# Reading a minibinder interface through its mutations

Our target was a pyridoxamine 5'-phosphate oxidase N-terminal domain-containing protein from Chloroflexota.

Target sequence: MDAEALQAFLAQPHDAIISTNRVGKGAQLNPVWFIWDGESLLISTQKASAKYANIVRDPNISVIVNDPVTRAYVVAYGRAEIVGLERYPELWDATMEKYIPADKRQQFAEASWTQATQQASRVVIVLKPDKVVGRIWTAH

Starting minibinder: SFFFSDDDDDDDVEINEDILQQFKNAAKLARRFLKEFIESGDREEFRKDIALLRRFLTPMLADYGGTRKVYEAFNPVLREELRELRRELQ

Co-folded model of the target and the binder:
């Protein structure tokens, strides 16, 4: 897959679904927002979440990013790393810039941001993919 | 749907102060968007704002477990903000 095309697609504000493994059952699927930093998918989650517990137990995950309008999609596979939110201090602002229109961005940032509280309760899932598949439309 | 079931995943998240503060923040956004709609009459902008808020909330609420438990904690917070808006507009 072309690296520039992948970067352009993952920079668009598409929703993603993360797949995490359960014991003796089908995978858990969750809607998530993410940032692509050129190398890895970055996903913030609560430590209390089932997806966090699933990843701690089995770090093999996958994430699909889908554009239902163009029917483009990307699936990333690999082993997740869990790091503290302090390792990516720009992640929240980058997420707001990606997903929230400029004229609403400040309102959403003010409504949801409390850095001290988030650092205590949240982590970052880091997926550096070992395999990427999908279909991305180039211009035209 | 006609049938509700609790999420059978092991998402038994205790509703704590951090979760409640996030619900309050979301409810204040909903209140602000409704107030803007009442003042402007712009139904299309309101619809877009609410759709954006739902889209913002979906991954956030997924962190806290099943939808029934989460909305039972969220709805009273939202109702209080709407009640306060109603008083403000009097």
């Amino acid at each position: 897959m072309d690296a520039e095309a992948l970067q352009a697609f993952l920079a668009q504000p598409h929703d993603a679904i993360i797949s995490t493994n359960r014991v003796g059952k089908g995978a858990q699927l969750n809607p998530v927002w993410f940032i692509w930093d050129g190398e890895s998918l970055l996903i913030s989650t609560q430590k209390a979440s089932a997806k966090y517990a699933n990843i701690v137990r089995d770090p093999n995950i996958s994430v699909i990013v889908n554009d239902p309008v163009t029917r483009a999609y990307v699936v990333a596979y690999g082993r997740a790393e869990i790091v503290g939110l302090e390792r990516y201090p720009e992640l929240w602002d980058a997420t707001m810039e990606k997903y929230i229109p400029a004229d609403k961005r400040q309102q959403f940032a003010e409504a949801s941001w409390t850095q001290a509280t988030q650092q205590a309760s949240r982590v970052v899932i880091v997926l550096k993919p070992d395999k990427v598949v999908g279909r991305i439309w180039t211009a035209h | 749907s006609f049938f509700f079931s609790d999420d059978d995943d092991d998402d038994d998240v205790e509703i704590n102060e951090d979760i409640l503060q996030q619900f309050k923040n979301a409810a204040k956004l909903a209140r602000r968007f409704l107030k803007e709609f009442i003042e402007s009459g712009d139904r299309e902008e309101f619809r877009k704002d609410i759709a954006l808020l739902r889209r913002f909330l979906t991954p956030m609420l997924a962190d806290y477990g099943g939808t029934r438990k989460v909305y039972e904690a969220f709805n009273p917070v939202l109702r209080e903000e709407l009640r306060e808006l109603r008083r403000e507009l009097q």

Every structure, and every verdict on whether binding rose, fell or held, was computed rather than measured.

## 1. R32S

We began with the starting design as our baseline. In the binder's first helix, Arg32 rested against target Gln107. Replacing it with serine left the score essentially level. Ser32 hydrogen-bonded to the same glutamine, apparently a fair exchange, but the baseline kept its arginine.

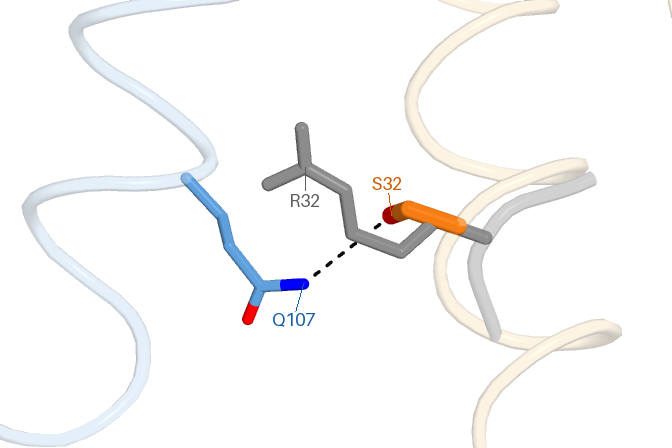
R32S beside target Gln107, with the old side chain gray, the new one orange and the target's residues blue. Here and below, any dashes link polar atoms that lie close in one sampled model; the discussion ignores those that don't recur across predictions.

## 2. D8E, F33W, E36R and R55V

Binder loop residue Asp8 had a salt bridge to target Arg22, while first-helix Phe33 lay against target Phe108 and Glu36 grazed target Gln107. In the second helix, Arg55 bonded to the target's Pro13 backbone and paired with its Asp15.

This mutant was far inferior by the score, and no reliable complex was predicted. Losing the arginine's polar contacts or crowding position 33 could have been responsible, but the four mutations were never separated.

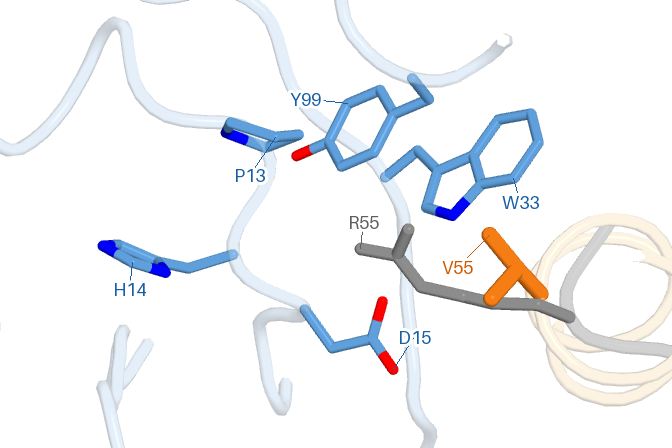
R55V with target Pro13, His14, Asp15, Trp33 and Tyr99.

## 3. L52E

Leu52, in the binder's second helix, nestled among target Ile100, Pro101, Lys104 and Phe108. With glutamate there, the score was far inferior and the binding mode uncertain. Burying a carboxylate in these largely nonpolar surroundings probably cost more than the nearby lysine could repay.

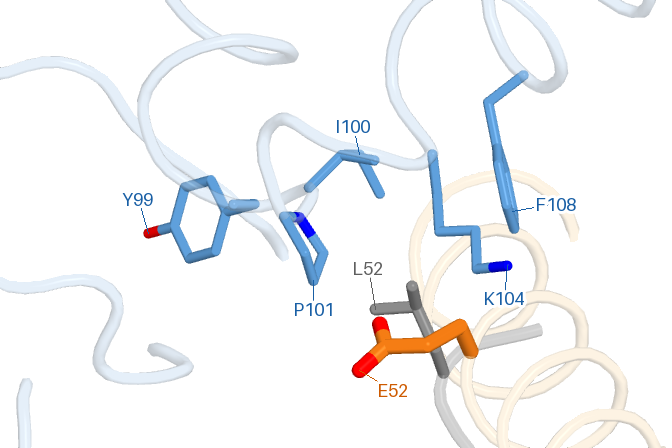
L52E among target Tyr99, Ile100, Pro101, Lys104 and Phe108.

## 4. E45A

Earlier in that helix, Glu45 formed a salt bridge with target Lys104 but also sat near the like charge of target Asp103. The alanine mutant tied with the baseline and was not kept. Ala45 made no consistent contact, so perhaps an attraction and a repulsion had disappeared together.

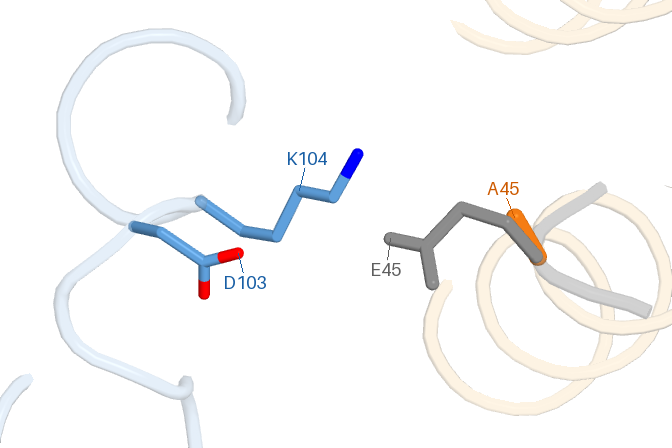
E45A near target Asp103 and Lys104.

## 5. D9M, D11N, F56M and A62I

In the binder's loop, Asp9 brushed target Arg22 and Asp11 had no stable partner. In its second helix, Phe56 met target Trp33, Trp92, Met96 and Phe108, and Ala62 touched target Pro31.

By the score, the combination was inferior. Met9 skimmed target Ala50, Asn11 stayed unengaged, Met56 traded target Met96 for Trp113, and Ile62 added target Asn30. Binder Arg55 gained contact with target Trp33 as Pro59 lost it, and binder Asp63 lost its salt bridge to target Arg122. That loss or the missing aromatic ring may have mattered, though neither was isolated.

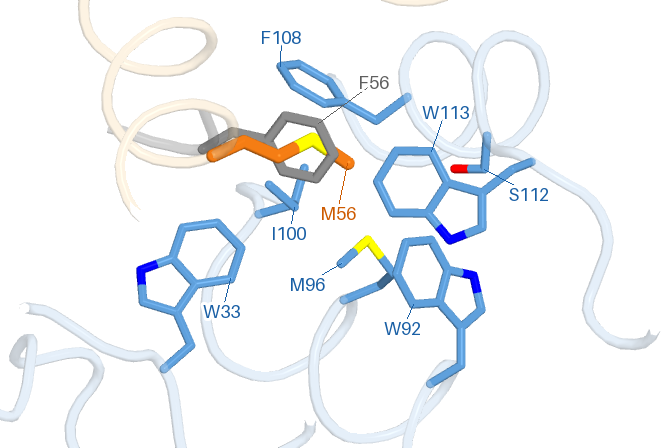
F56M with nearby target residues, including Trp33, Trp92, Met96, Phe108 and Trp113.

## 6. D10E

Back in the binder's loop, Asp10 only just reached target Ala50. Lengthening it to glutamate made no real difference to the score, and the baseline stood. Glu10 found no lasting partner, as one might expect on a mobile loop.

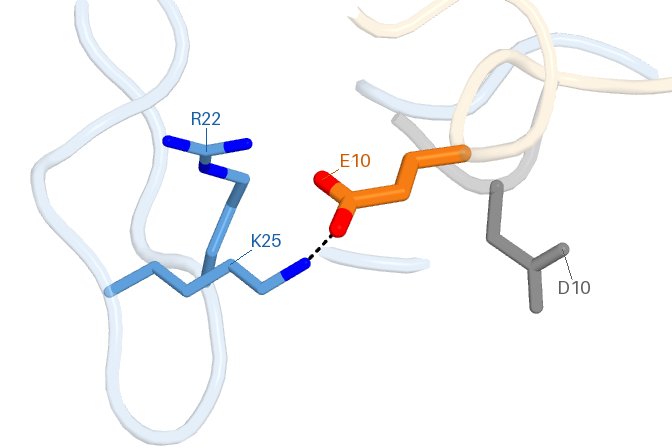
D10E with target Arg22 and Lys25.

## 7. F33L

Now we returned to first-helix Phe33, which lay against target Phe108. The leucine mutant proved superior by the score and became the baseline. Leu33 kept that contact, while binder Arg32 stopped packing against target Gln107. A smaller hydrophobic group may have fitted more comfortably, although the contacts alone did not explain the gain.

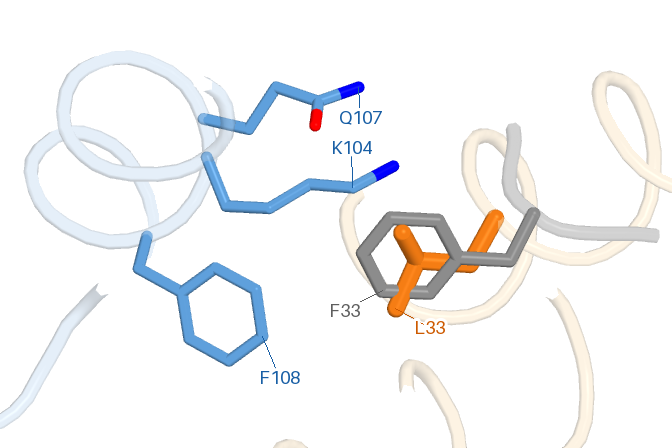
F33L beside target Lys104, Gln107 and Phe108.

## 8. F56E

In this baseline, second-helix Phe56 touched target Trp33, Trp92, Met96, Phe108, Ala111 and Ser112. Glutamate gave a far inferior score, with no dependable placement of the binder. Most likely, this aromatic-rich pocket could not compensate a charge for being stripped of water.

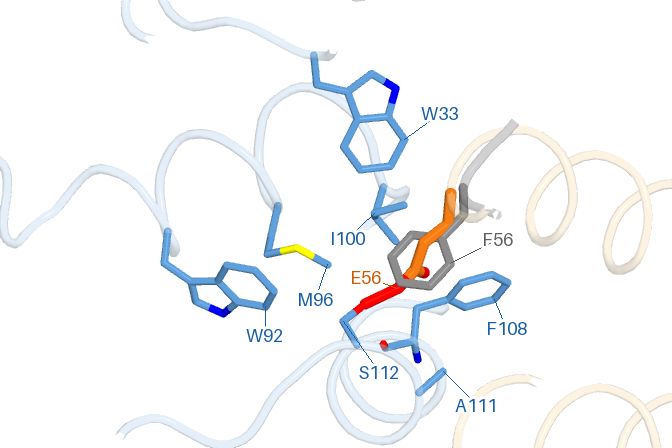
F56E with nearby target residues, including Trp33, Trp92, Met96 and Phe108.

## 9. L29K

What about Leu29, which covered target Gln107, Phe108 and Ala111 from the first helix? The lysine mutant came out far inferior by the score, and the prediction settled on no convincing complex. Lysine has a greasy stem, but its charged tip presumably suited this patch poorly.

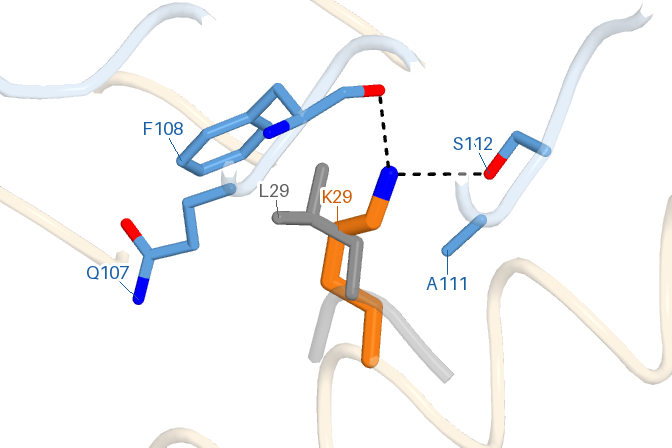
L29K facing target Gln107, Phe108, Ala111 and Ser112.

## 10. L53M

Second-helix Leu53 made only glancing contact with target Phe108 in this baseline. The score judged methionine inferior. Yet Met53 packed more fully on Phe108, and binder Asp9 gained a salt bridge to target Arg22. Binder Asp63 did lose its packing against target Thr45, so the longer side chain may have shifted the helix unfavorably.

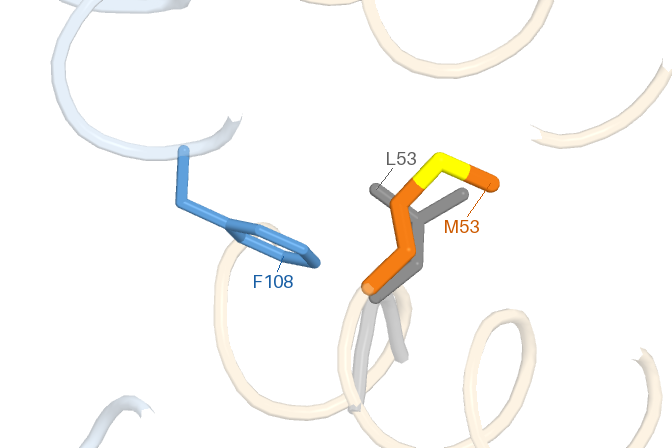
L53M next to target Phe108.

## 11. A26Y

Ala26, in the first helix, scarcely reached target Ala111. With tyrosine, the mutant was superior by the score and took over as baseline.

Tyr26 packed against Ala111, and binder Gln22 gained a hydrogen bond to that residue's backbone. Farther away, binder Met60 met target Trp92 and binder Asp63 packed on target Gln46. The ring plausibly filled spare room and helped seat both helices.

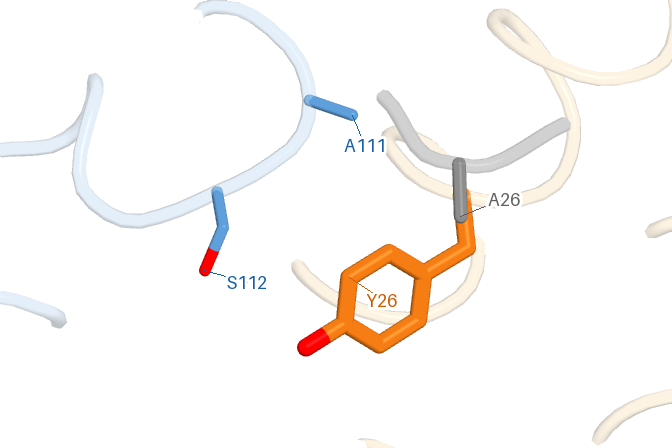
A26Y with target Ala111 and Ser112.

## 12. N25Y

Next door, binder Asn25 already lay against target Ala111. Tyrosine here scored about the same as the baseline and was not adopted. Tyr25 preserved the contact, and binder Phe56 also reached Ala111. Perhaps this edge of the interface had little more to offer a large ring.

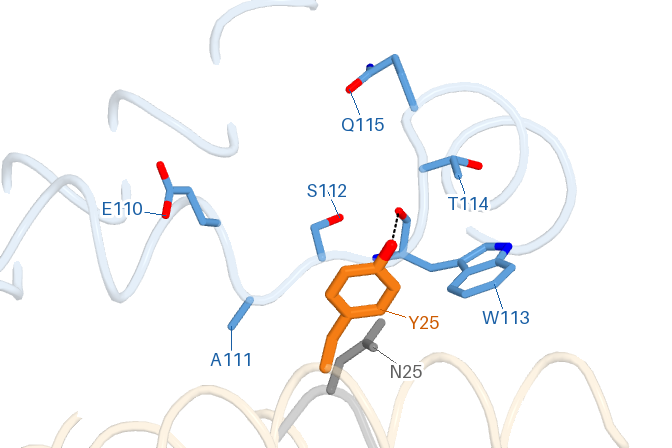
N25Y alongside target residues Glu110 through Gln115.

## 13. D12N

Binder loop residue Asp12 had no persistent contact with the target. Removing its charge with asparagine left the score about even and the baseline in place. Asn12 was equally unengaged, suggesting that this charge contributed little.

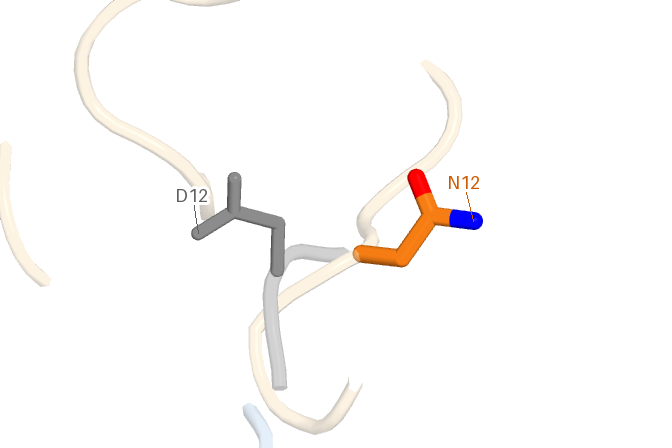
D12N, with no target residue close enough to be drawn.

## 14. D10E, V13I, R32S and P59V

By now, the binder's loop paired Asp10 with target Lys25, while Val13 touched target Ala48. First-helix Arg32 hydrogen-bonded to the target's Gln107 backbone, and second-helix Pro59 lay on target Val32 and Trp33.

Together, the mutations were superior by the score, and all four entered the baseline. Each new residue kept its predecessor's partners, while binder Phe56 lost contact with target Trp92. D10E and R32S had each been neutral on the starting design, which hinted at better nonpolar fit from Ile13 or Val59. Valine also restored a backbone NH that proline lacks. Still, no single mutation could be credited.

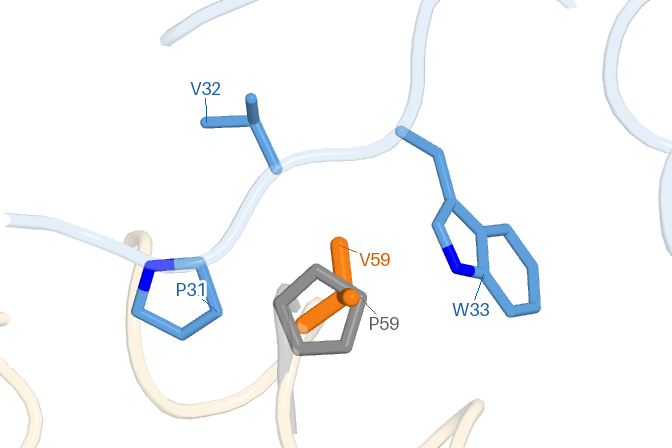
P59V against target Pro31, Val32 and Trp33.

## 15. E10D

This mutation reversed one of those changes, at the loop glutamate paired with target Lys25. The score hardly moved, so Glu10 stayed. Asp10 instead packed and formed a salt bridge with target Arg22, and binder Phe56 regained target Met96. Either acid seemed able to find a basic partner.

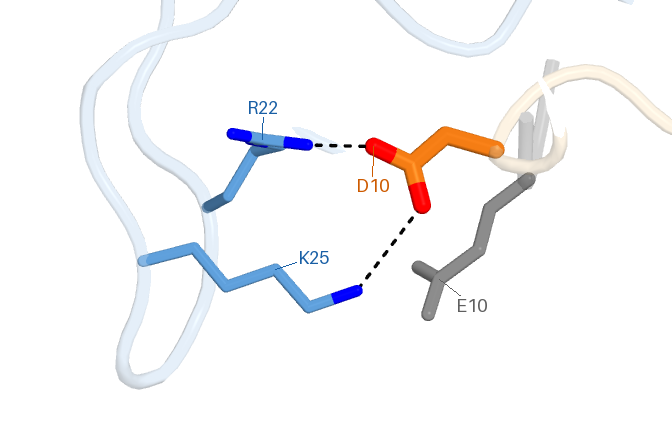
E10D with target Arg22 and Lys25.

## 16. L33E, F56L, A62K and D63F

First-helix Leu33 touched target Phe108. Along the second helix, Phe56 met target Trp33, Phe108 and Ser112, and Ala62 met target Pro31. Binder Asp63 hydrogen-bonded to target Thr45 and the Gln46 backbone, and formed salt bridges with target Lys51 and Arg122.

The score placed this mutant far below the baseline, inferior and without a trustworthy bound arrangement. It put charges at two nonpolar contacts, removed a pocket-filling ring and erased a polar network. Any of these might have been enough.

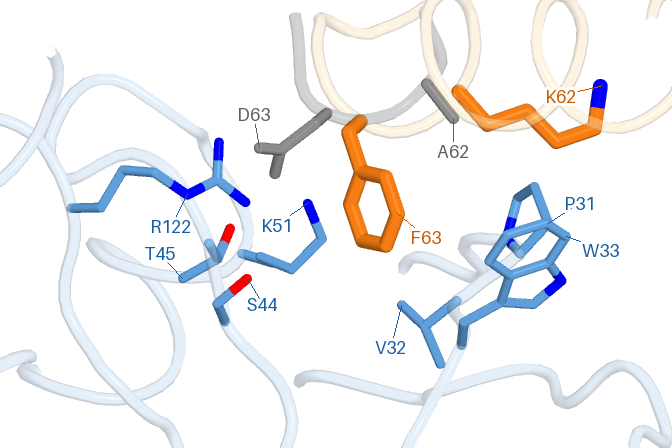
D63F and A62K laid onto the earlier design's pose, near target residues including Pro31, Thr45, Lys51 and Arg122.

## 17. D49N

Second-helix Asp49 formed a salt bridge with target Lys104. Asparagine was on a par by the score, and the baseline was retained. Asn49 merely brushed the lysine, and binder Glu45 lost its bridge to it too. These pairs probably added little, as is common for salt bridges exposed to water.

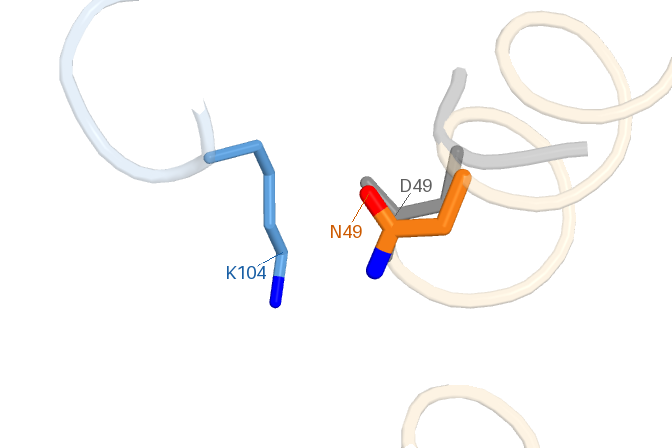
D49N beside target Lys104.

## What the predictions favored

The best design carried D10E, V13I, A26Y, R32S, F33L and P59V. It was far superior to the start by the score, with a confidently predicted interface.

Final minibinder: SFFFSDDDDEDDIEINEDILQQFKNYAKLARSLLKEFIESGDREEFRKDIALLRRFLTVMLADYGGTRKVYEAFNPVLREELRELRRELQ

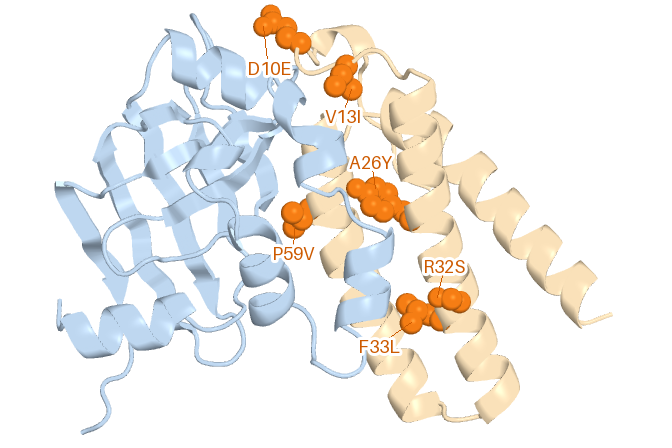
The final complex, with the target pale blue, the binder pale orange and side chains that differ from the start as orange spheres.

So what did this target want? Above all, the predictions favored nonpolar side chains around its Phe108: leucines at binder positions 29, 33, 52 and 53, and phenylalanine at 56, reaching toward target Trp33. Tyrosine at binder position 26 helped, although it was no longer a clear direct contact in the final model.

The binder's second helix continued across the target's strands, with Thr58 and Ala62 on target Pro31, Val59 on target Val32 and Trp33, and Met60 on target Trp92. Binder Asp63 paired with target Lys51 and Arg122, and binder Arg55 with target Asp15. Both looked worth preserving, though each was changed only alongside other mutations. Binder positions 10, 12, 25, 32, 45 and 49 tolerated the substitutions tried.

The clearest thing to avoid was charge in the hydrophobic center, where a single charged residue at binder position 29, 52 or 56 was enough to undo the predicted complex. Extra reach was no guarantee either: the predictions preferred leucine to phenylalanine at 33 and to methionine at 53.